The target was an archaeal ArsR family transcriptional regulator.

Target sequence: MKTLSDEEAEKFIMNILREKGKMKTGDVEKEMEKLGAKCPDESVRFLSMLRMKNKIKGKLSVEDKGWMWWI

Starting binder sequence: GKLSAKEYSKFKSILKDFSESDVYLAFLELTGNNEKMAKVGVSVHKQIKKNPGLREKLEKEFDKALKEAEKEEEKLN

The predicted pose of the binder on its target:
Amino acid sequence: MKTLSDEEAEKFIMNILREKGKMKTGDVEKEMEKLGAKCPDESVRFLSMLRMKNKIKGKLSVEDKGWMWWI
Amino acid sequence: GKLSAKEYSKFKSILKDFSESDVYLAFLELTGNNEKMAKVGVSVHKQIKKNPGLREKLEKEFDKALKEAEKEEEKLN
């Protein structure tokens, strides 16, 4: 599997969230792995970038033991 | 600003329960983008994961570093 460009990784994450709804960071990482994408320690970077661009929402949840992400 | 007891409890839970990826972002959010504290949080988290028997000592070191960071903010005004 080739290293994804930033645009490709962001597109995959948005498609996953669009399809699956609200997800934990680890669940996004698992979905990326199912699609054969290698995101070298970088799903969090792309999630953070998408949040900064206002393309997705993210919230810290102590109850859920991590960050939750959604569109 | 100063951390309340509730905020200290949040940081301890994050250090214990969050994945490494989530710890950095959590500390940035809770400290108002204090990267120094976010890096401290990740470092303490890694040490707790590697050495569970030293958890209490590492949490005490985190508390000390946090108070030192608060004092540095006061000096800078």

All structures and outcomes here were computed, and none was tested experimentally.

The first candidate carried D22S. In the starting binder, which served as the reference, D22 on helix 2 hydrogen-bonded to target T25 and lay against G66 and W67. The candidate ranked worse. It had no reliable placement on the target, perhaps because serine was too short to reproduce the aspartate's hydrogen bond.

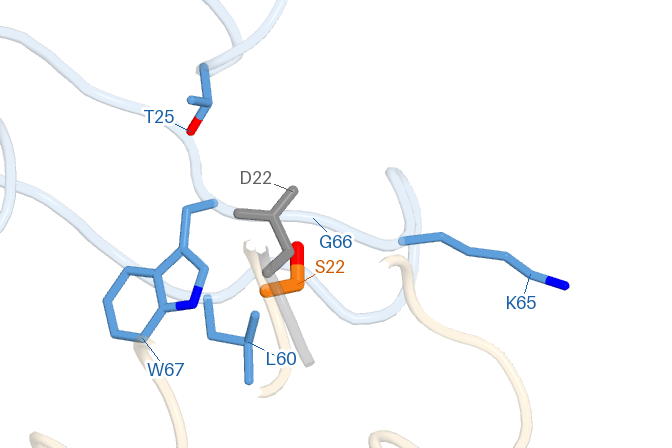
D22S is shown near target T25, G66 and W67, with the old side chain gray, the new one orange and target residues blue. Only one of the repeated predictions is pictured each time, with dashes for its possible hydrogen bonds; the text counts only contacts that most of the models share.

Next came K10L+F18L+L25Q. Binder K10, on helix 1, grazed target V62; F18, in the following loop, rested on L60, V62, K65 and G66; and L25, on helix 2, sat against V44, W67 and W69. This combination ranked worse, and its binding mode was uncertain. Losing a ring and putting a polar amide against tryptophans were both plausible costs.

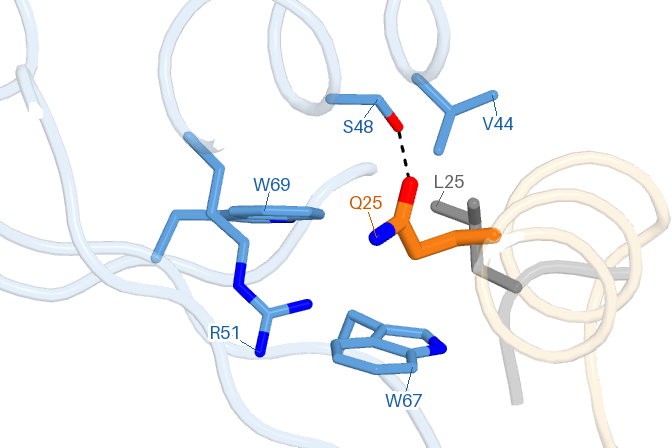
L25Q is shown with target V44, W67 and W69.

D22F replaced the binder aspartate that bonded to target T25 beside G66 and W67. It ranked worse than the reference. No dependable complex emerged, and since both serine and phenylalanine had now cost the pose, the site seemed to need the aspartate's particular reach and polarity.

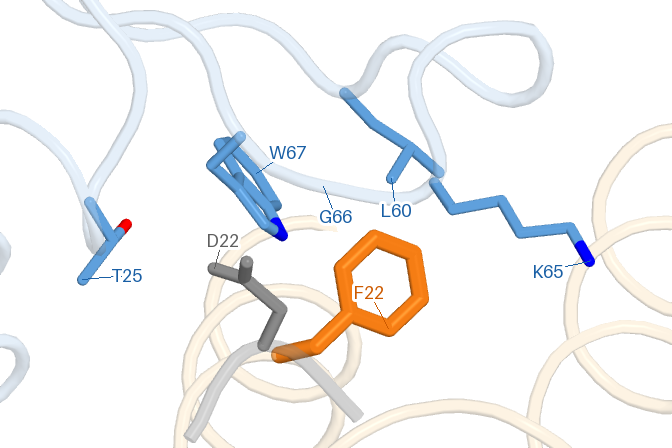
D22F is shown beside target T25, G66 and W67.

L25H changed the binder leucine nestled against target V44, W67 and W69. The result ranked worse, with the binder's position left unresolved. A polar imidazole was probably a poor match for this greasy patch.

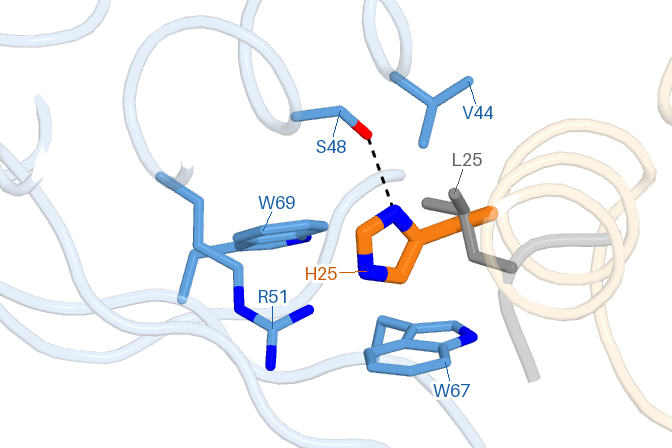
L25H is shown facing target V44, W67 and W69.

F11I+L66I altered binder helices 1 and 4, at residues with no steady target contact. The pair ranked far better and became the reference. Neither isoleucine engaged the target, but binder K10 now met target L60 and binder Y24 met V44, while binder L30 left L60. The swaps may have adjusted how the binder's helices packed together, though the contacts did not explain the size of the gain or show which swap mattered.

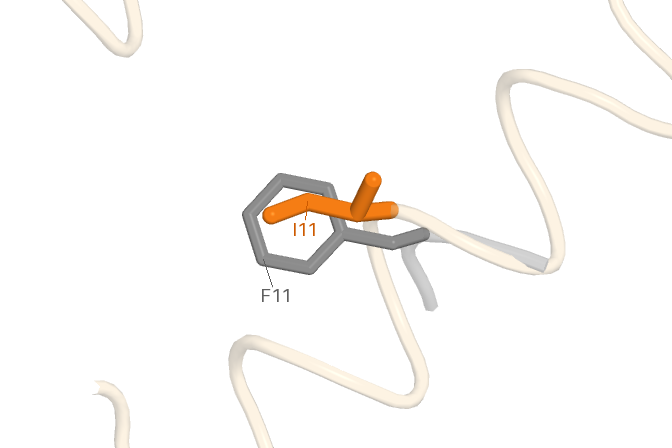
F11I is shown with no target residue near enough to draw.

In D17W+L28S, binder D17 on helix 1 had leaned on target K65, and L28 on helix 2 had brushed S48. This candidate ranked worse. The tryptophan still touched K65, whereas the serine made no lasting contact. Binder S21 lost its hydrogen bond to target E29 and moved against V44, and the new contacts of binder K10 and Y24 disappeared. Removing an acid near a lysine or trimming the leucine could have been responsible.

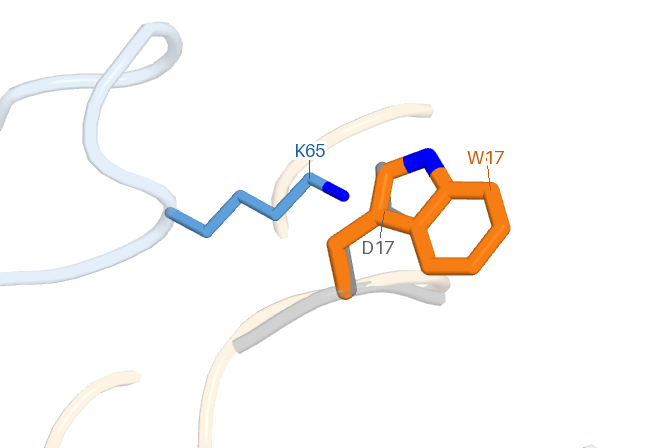
D17W is shown next to target K65.

A26R+N33Y changed binder A26, on helix 2 against target L60, and N33, a loop residue just reaching M52. It ranked far worse. The prediction offered no trustworthy arrangement of the chains. Arginine may have overfilled the alanine's space, although the tyrosine could also have interfered.

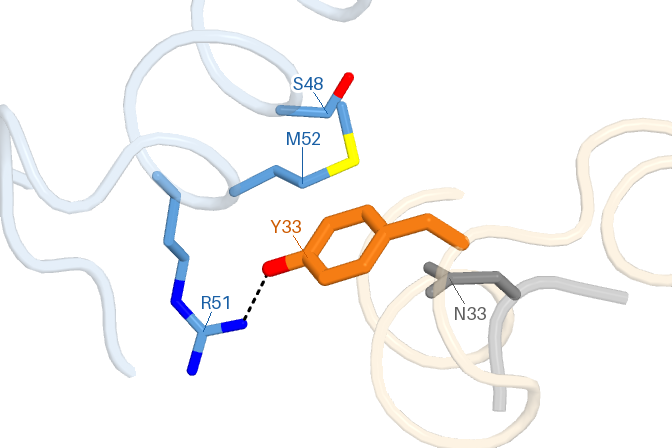
N33Y is shown near target S48, R51 and M52.

E29Y replaced the binder's helix 2 glutamate, which formed a salt bridge with target R51 and rested on W67. The swap ranked worse. Tyrosine lay against the same residues, but the pose shifted: binder I11, I14 and E35 picked up target L60, K65 and M52, respectively, while binder K10, F18 and Y24 let go of L60, V62 and V44. The ring apparently could not make up for the lost charge pair in this altered pose.

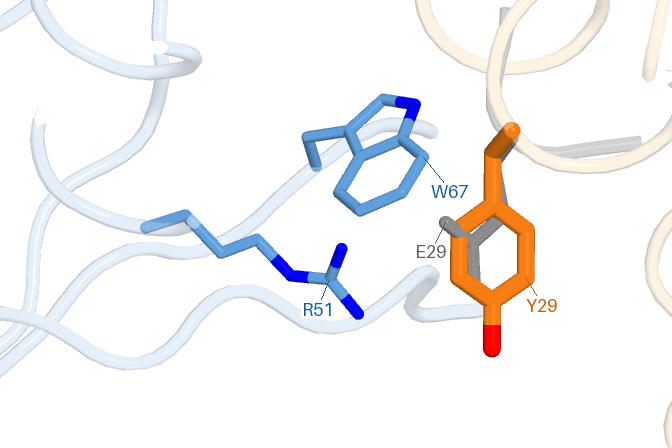
E29Y is shown with target R51 and W67.

A26S added a hydroxyl to the binder alanine beside target L60. This ranked better and was carried forward. The serine hydrogen-bonded to target W67, although binder D22 lost its bond to that residue's backbone. A small polar group likely suited the spot by finding a partner without adding much bulk.

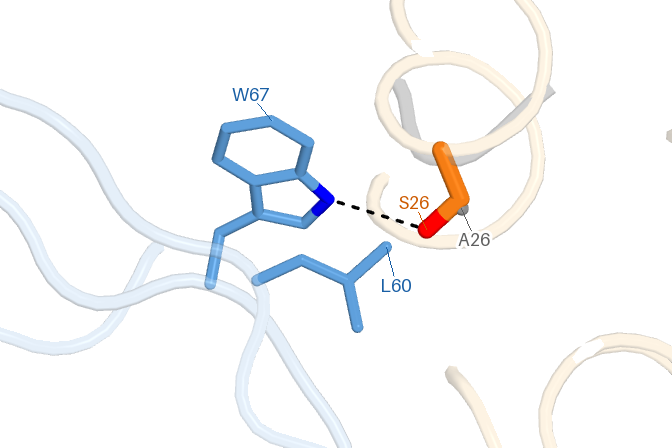
A26S is shown alongside target L60 and W67.

K10L was then tried alone, at a binder lysine that by now only skimmed target L60 and V62. It ranked about the same, so the reference stayed. Leucine touched those residues just as lightly, suggesting that little depended on this charge.

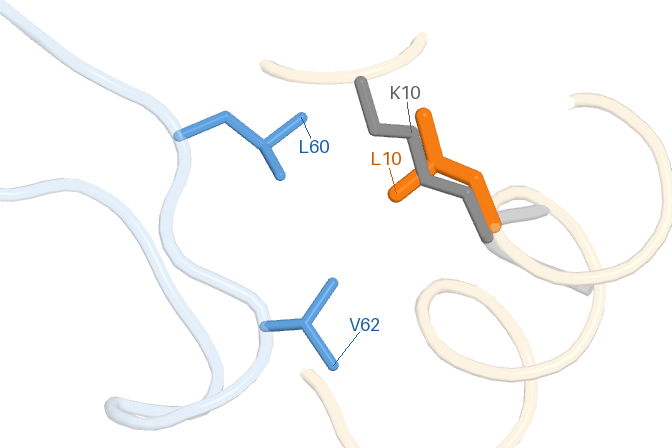
K10L is shown near target L60 and V62.

K10R+F18M+S21G combined swaps at that lysine, at binder F18 on target L60, V62, K65 and G66, and at binder S21, which hydrogen-bonded from helix 2 to target E29. The candidate ranked far worse. Arginine settled onto L60 and V62, and binder I14 reached L60, but methionine kept only L60 and G66, and glycine merely grazed V44. The lost ring, the lost hydrogen bond and glycine's tendency to loosen helices could each have contributed.

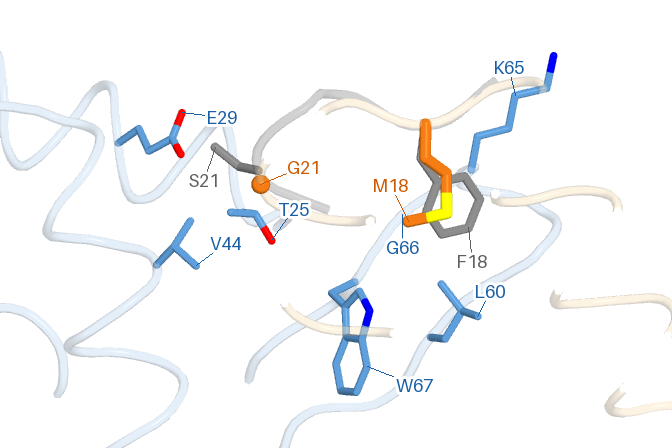
F18M+S21G is shown with target E29, V44, L60, K65 and G66.

In K10L+K16F+E29F, binder K10 had been at the fringe of target L60 and V62, K16 on helix 1 had no steady contact, and binder E29 had paired with R51 beside W67. Together they ranked better, giving a new reference. Binder F29 spread across target S48, R51, M52, W67 and W69, L10 rested on L60, and F16 stayed clear of the target. Binder L25 also gained S48, and N33 closed on M52. The broad packing of F29 was a plausible cause, though no candidate isolated it. Given the tyrosine result, a ring alone was evidently not enough; the absent hydroxyl or the accompanying swaps may have mattered.

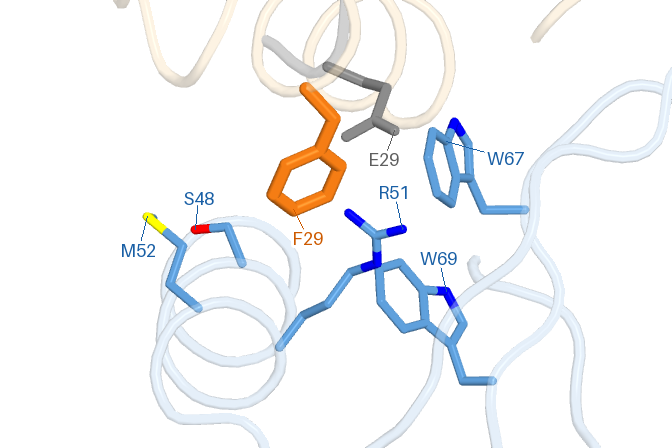
E29F is shown among target S48, R51, M52, W67 and W69.

S19W enlarged a binder loop serine that lightly touched target K65. It ranked far worse. Tryptophan only brushed target E29 and K65, while binder S21 traded its bond to target E29 for contact with V44, and binder Y24 and L25 lost V44 and S48, respectively. The bulky ring probably disturbed the start of helix 2.

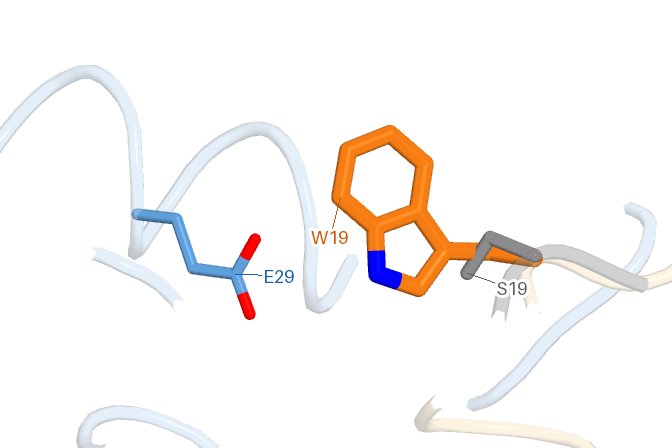
S19W is shown near target E29.

F18Y put a hydroxyl on the binder ring covering target L60, V62, K65 and G66. The ranking was essentially unchanged, and the swap was not kept. Tyrosine held all but V62, and binder L25 slipped off S48. Retaining the ring seemed to preserve most of what this position offered.

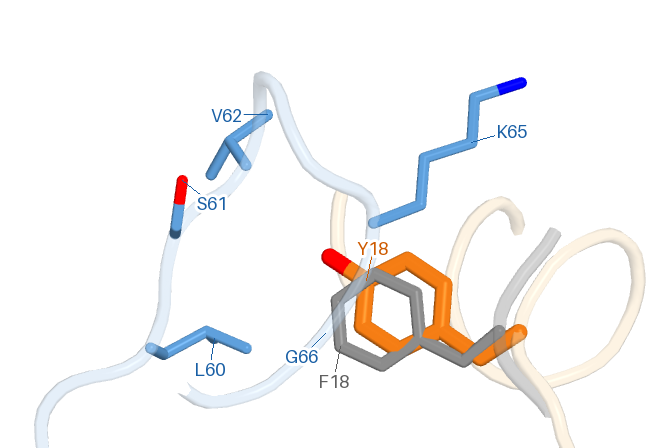
F18Y is shown against target L60, V62, K65 and G66.

F18L+S19N+F29H changed that same ring, the neighboring binder serine near target K65, and binder F29 on the surface from target S48 to W69. This set ranked far worse. Leucine retained only K65, asparagine had no stable contact, and histidine hydrogen-bonded to R51 but otherwise kept only W67. Binder D17, D22 and L25 also lost packing against target K65, T25 and S48, respectively. The new bond probably could not offset so much lost nonpolar contact.

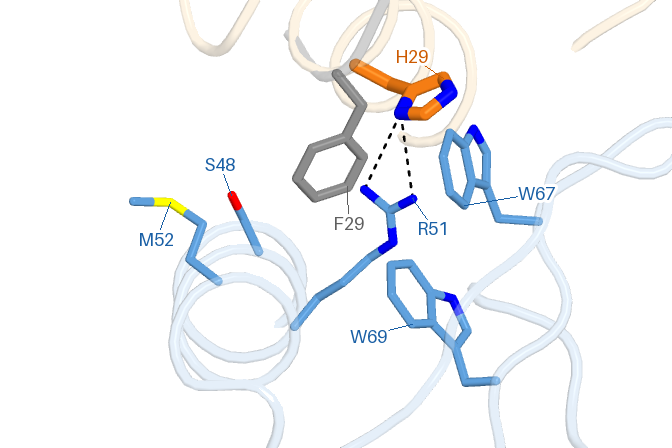
F29H is shown with target S48, R51, M52, W67 and W69.

L25M+F29S involved binder L25, on target V44, S48, W67 and W69, and F29, on S48, R51, M52, W67 and W69. It ranked worse than the reference. Methionine preserved the leucine's contacts, but serine reached only W67. Binder S13 gained target V62, while binder D22, Y24 and N33 lost packing on T25, V44 and M52, respectively. Removing the ring looked the likelier cause, though the swaps were not separated.

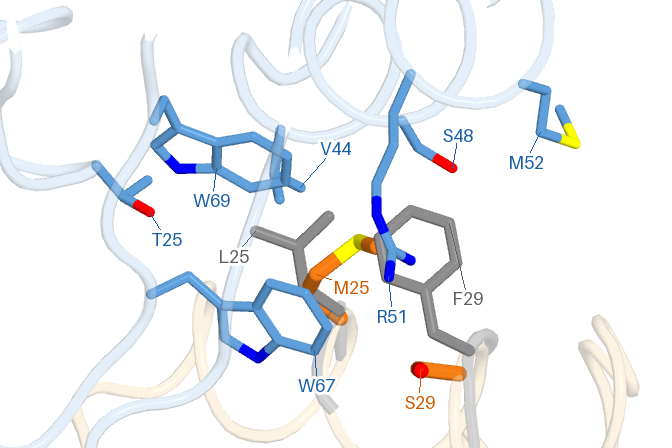
L25M+F29S is shown with target V44, S48, R51, M52, W67 and W69.

D22W+S26W+N33V replaced binder D22, then bonded to target T25 and once more to the W67 backbone; S26, bonded to W67; and N33, resting on M52. The candidate ranked far worse and could not be placed with confidence. The tryptophans likely crowded the interface while removing its hydrogen bonds there.

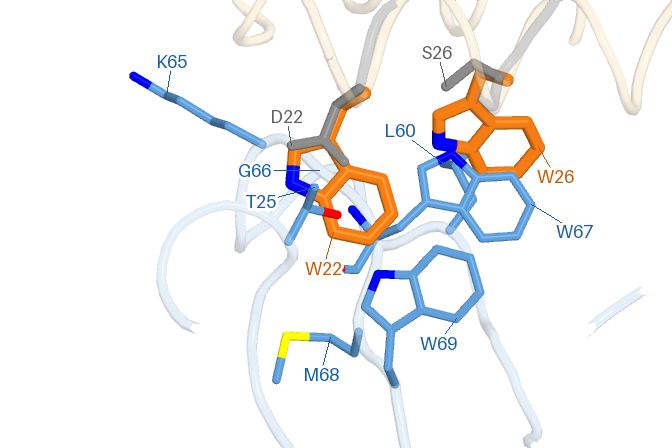
D22W+S26W is laid onto the earlier design's pose, near target T25, G66 and W67.

The best design overall carried K10L+F11I+K16F+A26S+E29F+L66I. It ranked far better than the start and had a confidently predicted interface.

Final binder sequence: GKLSAKEYSLIKSILFDFSESDVYLSFLFLTGNNEKMAKVGVSVHKQIKKNPGLREKLEKEFDKAIKEAEKEEEKLN

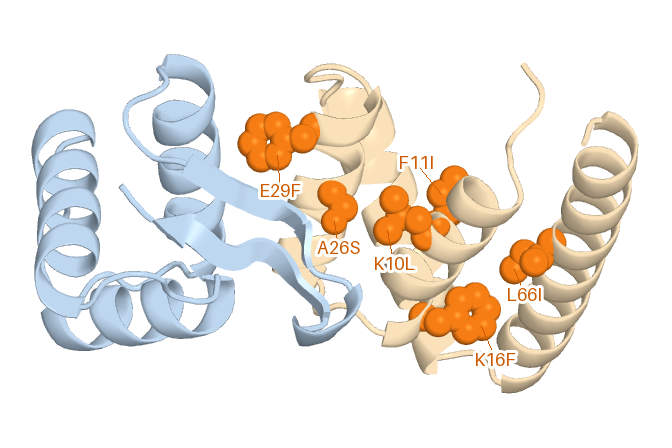
The whole final complex is shown with the target pale blue, the binder pale orange and side chains that differ from the start as orange spheres.

For this target, the predictions favored a binder helix laid across target W67 and W69, with polar and nonpolar side chains in distinct places. On the binder, they favored aspartate at 22 to bond to target T25 and the W67 backbone, a nonpolar residue such as leucine at 25 against V44 and the tryptophans, and a small serine at 26 to bond to W67. Phenylalanine at 29, covering target S48, R51 and M52 as well, was favored in combination with other swaps. Binder position 18 did best with phenylalanine or tyrosine over target L60, K65 and G66. Better designs also kept binder S21 bonded to target E29 and Y24 against V44, and the paired isoleucines at 11 and 66 helped without steady target contact.

The predictions argued against replacing binder D22, putting polar residues at 25, or placing tryptophan at 19 or tyrosine at 29. Large residues at 26, nonaromatic ones at 18, and histidine or serine at 29 also looked unfavorable, though that evidence came only from combined swaps.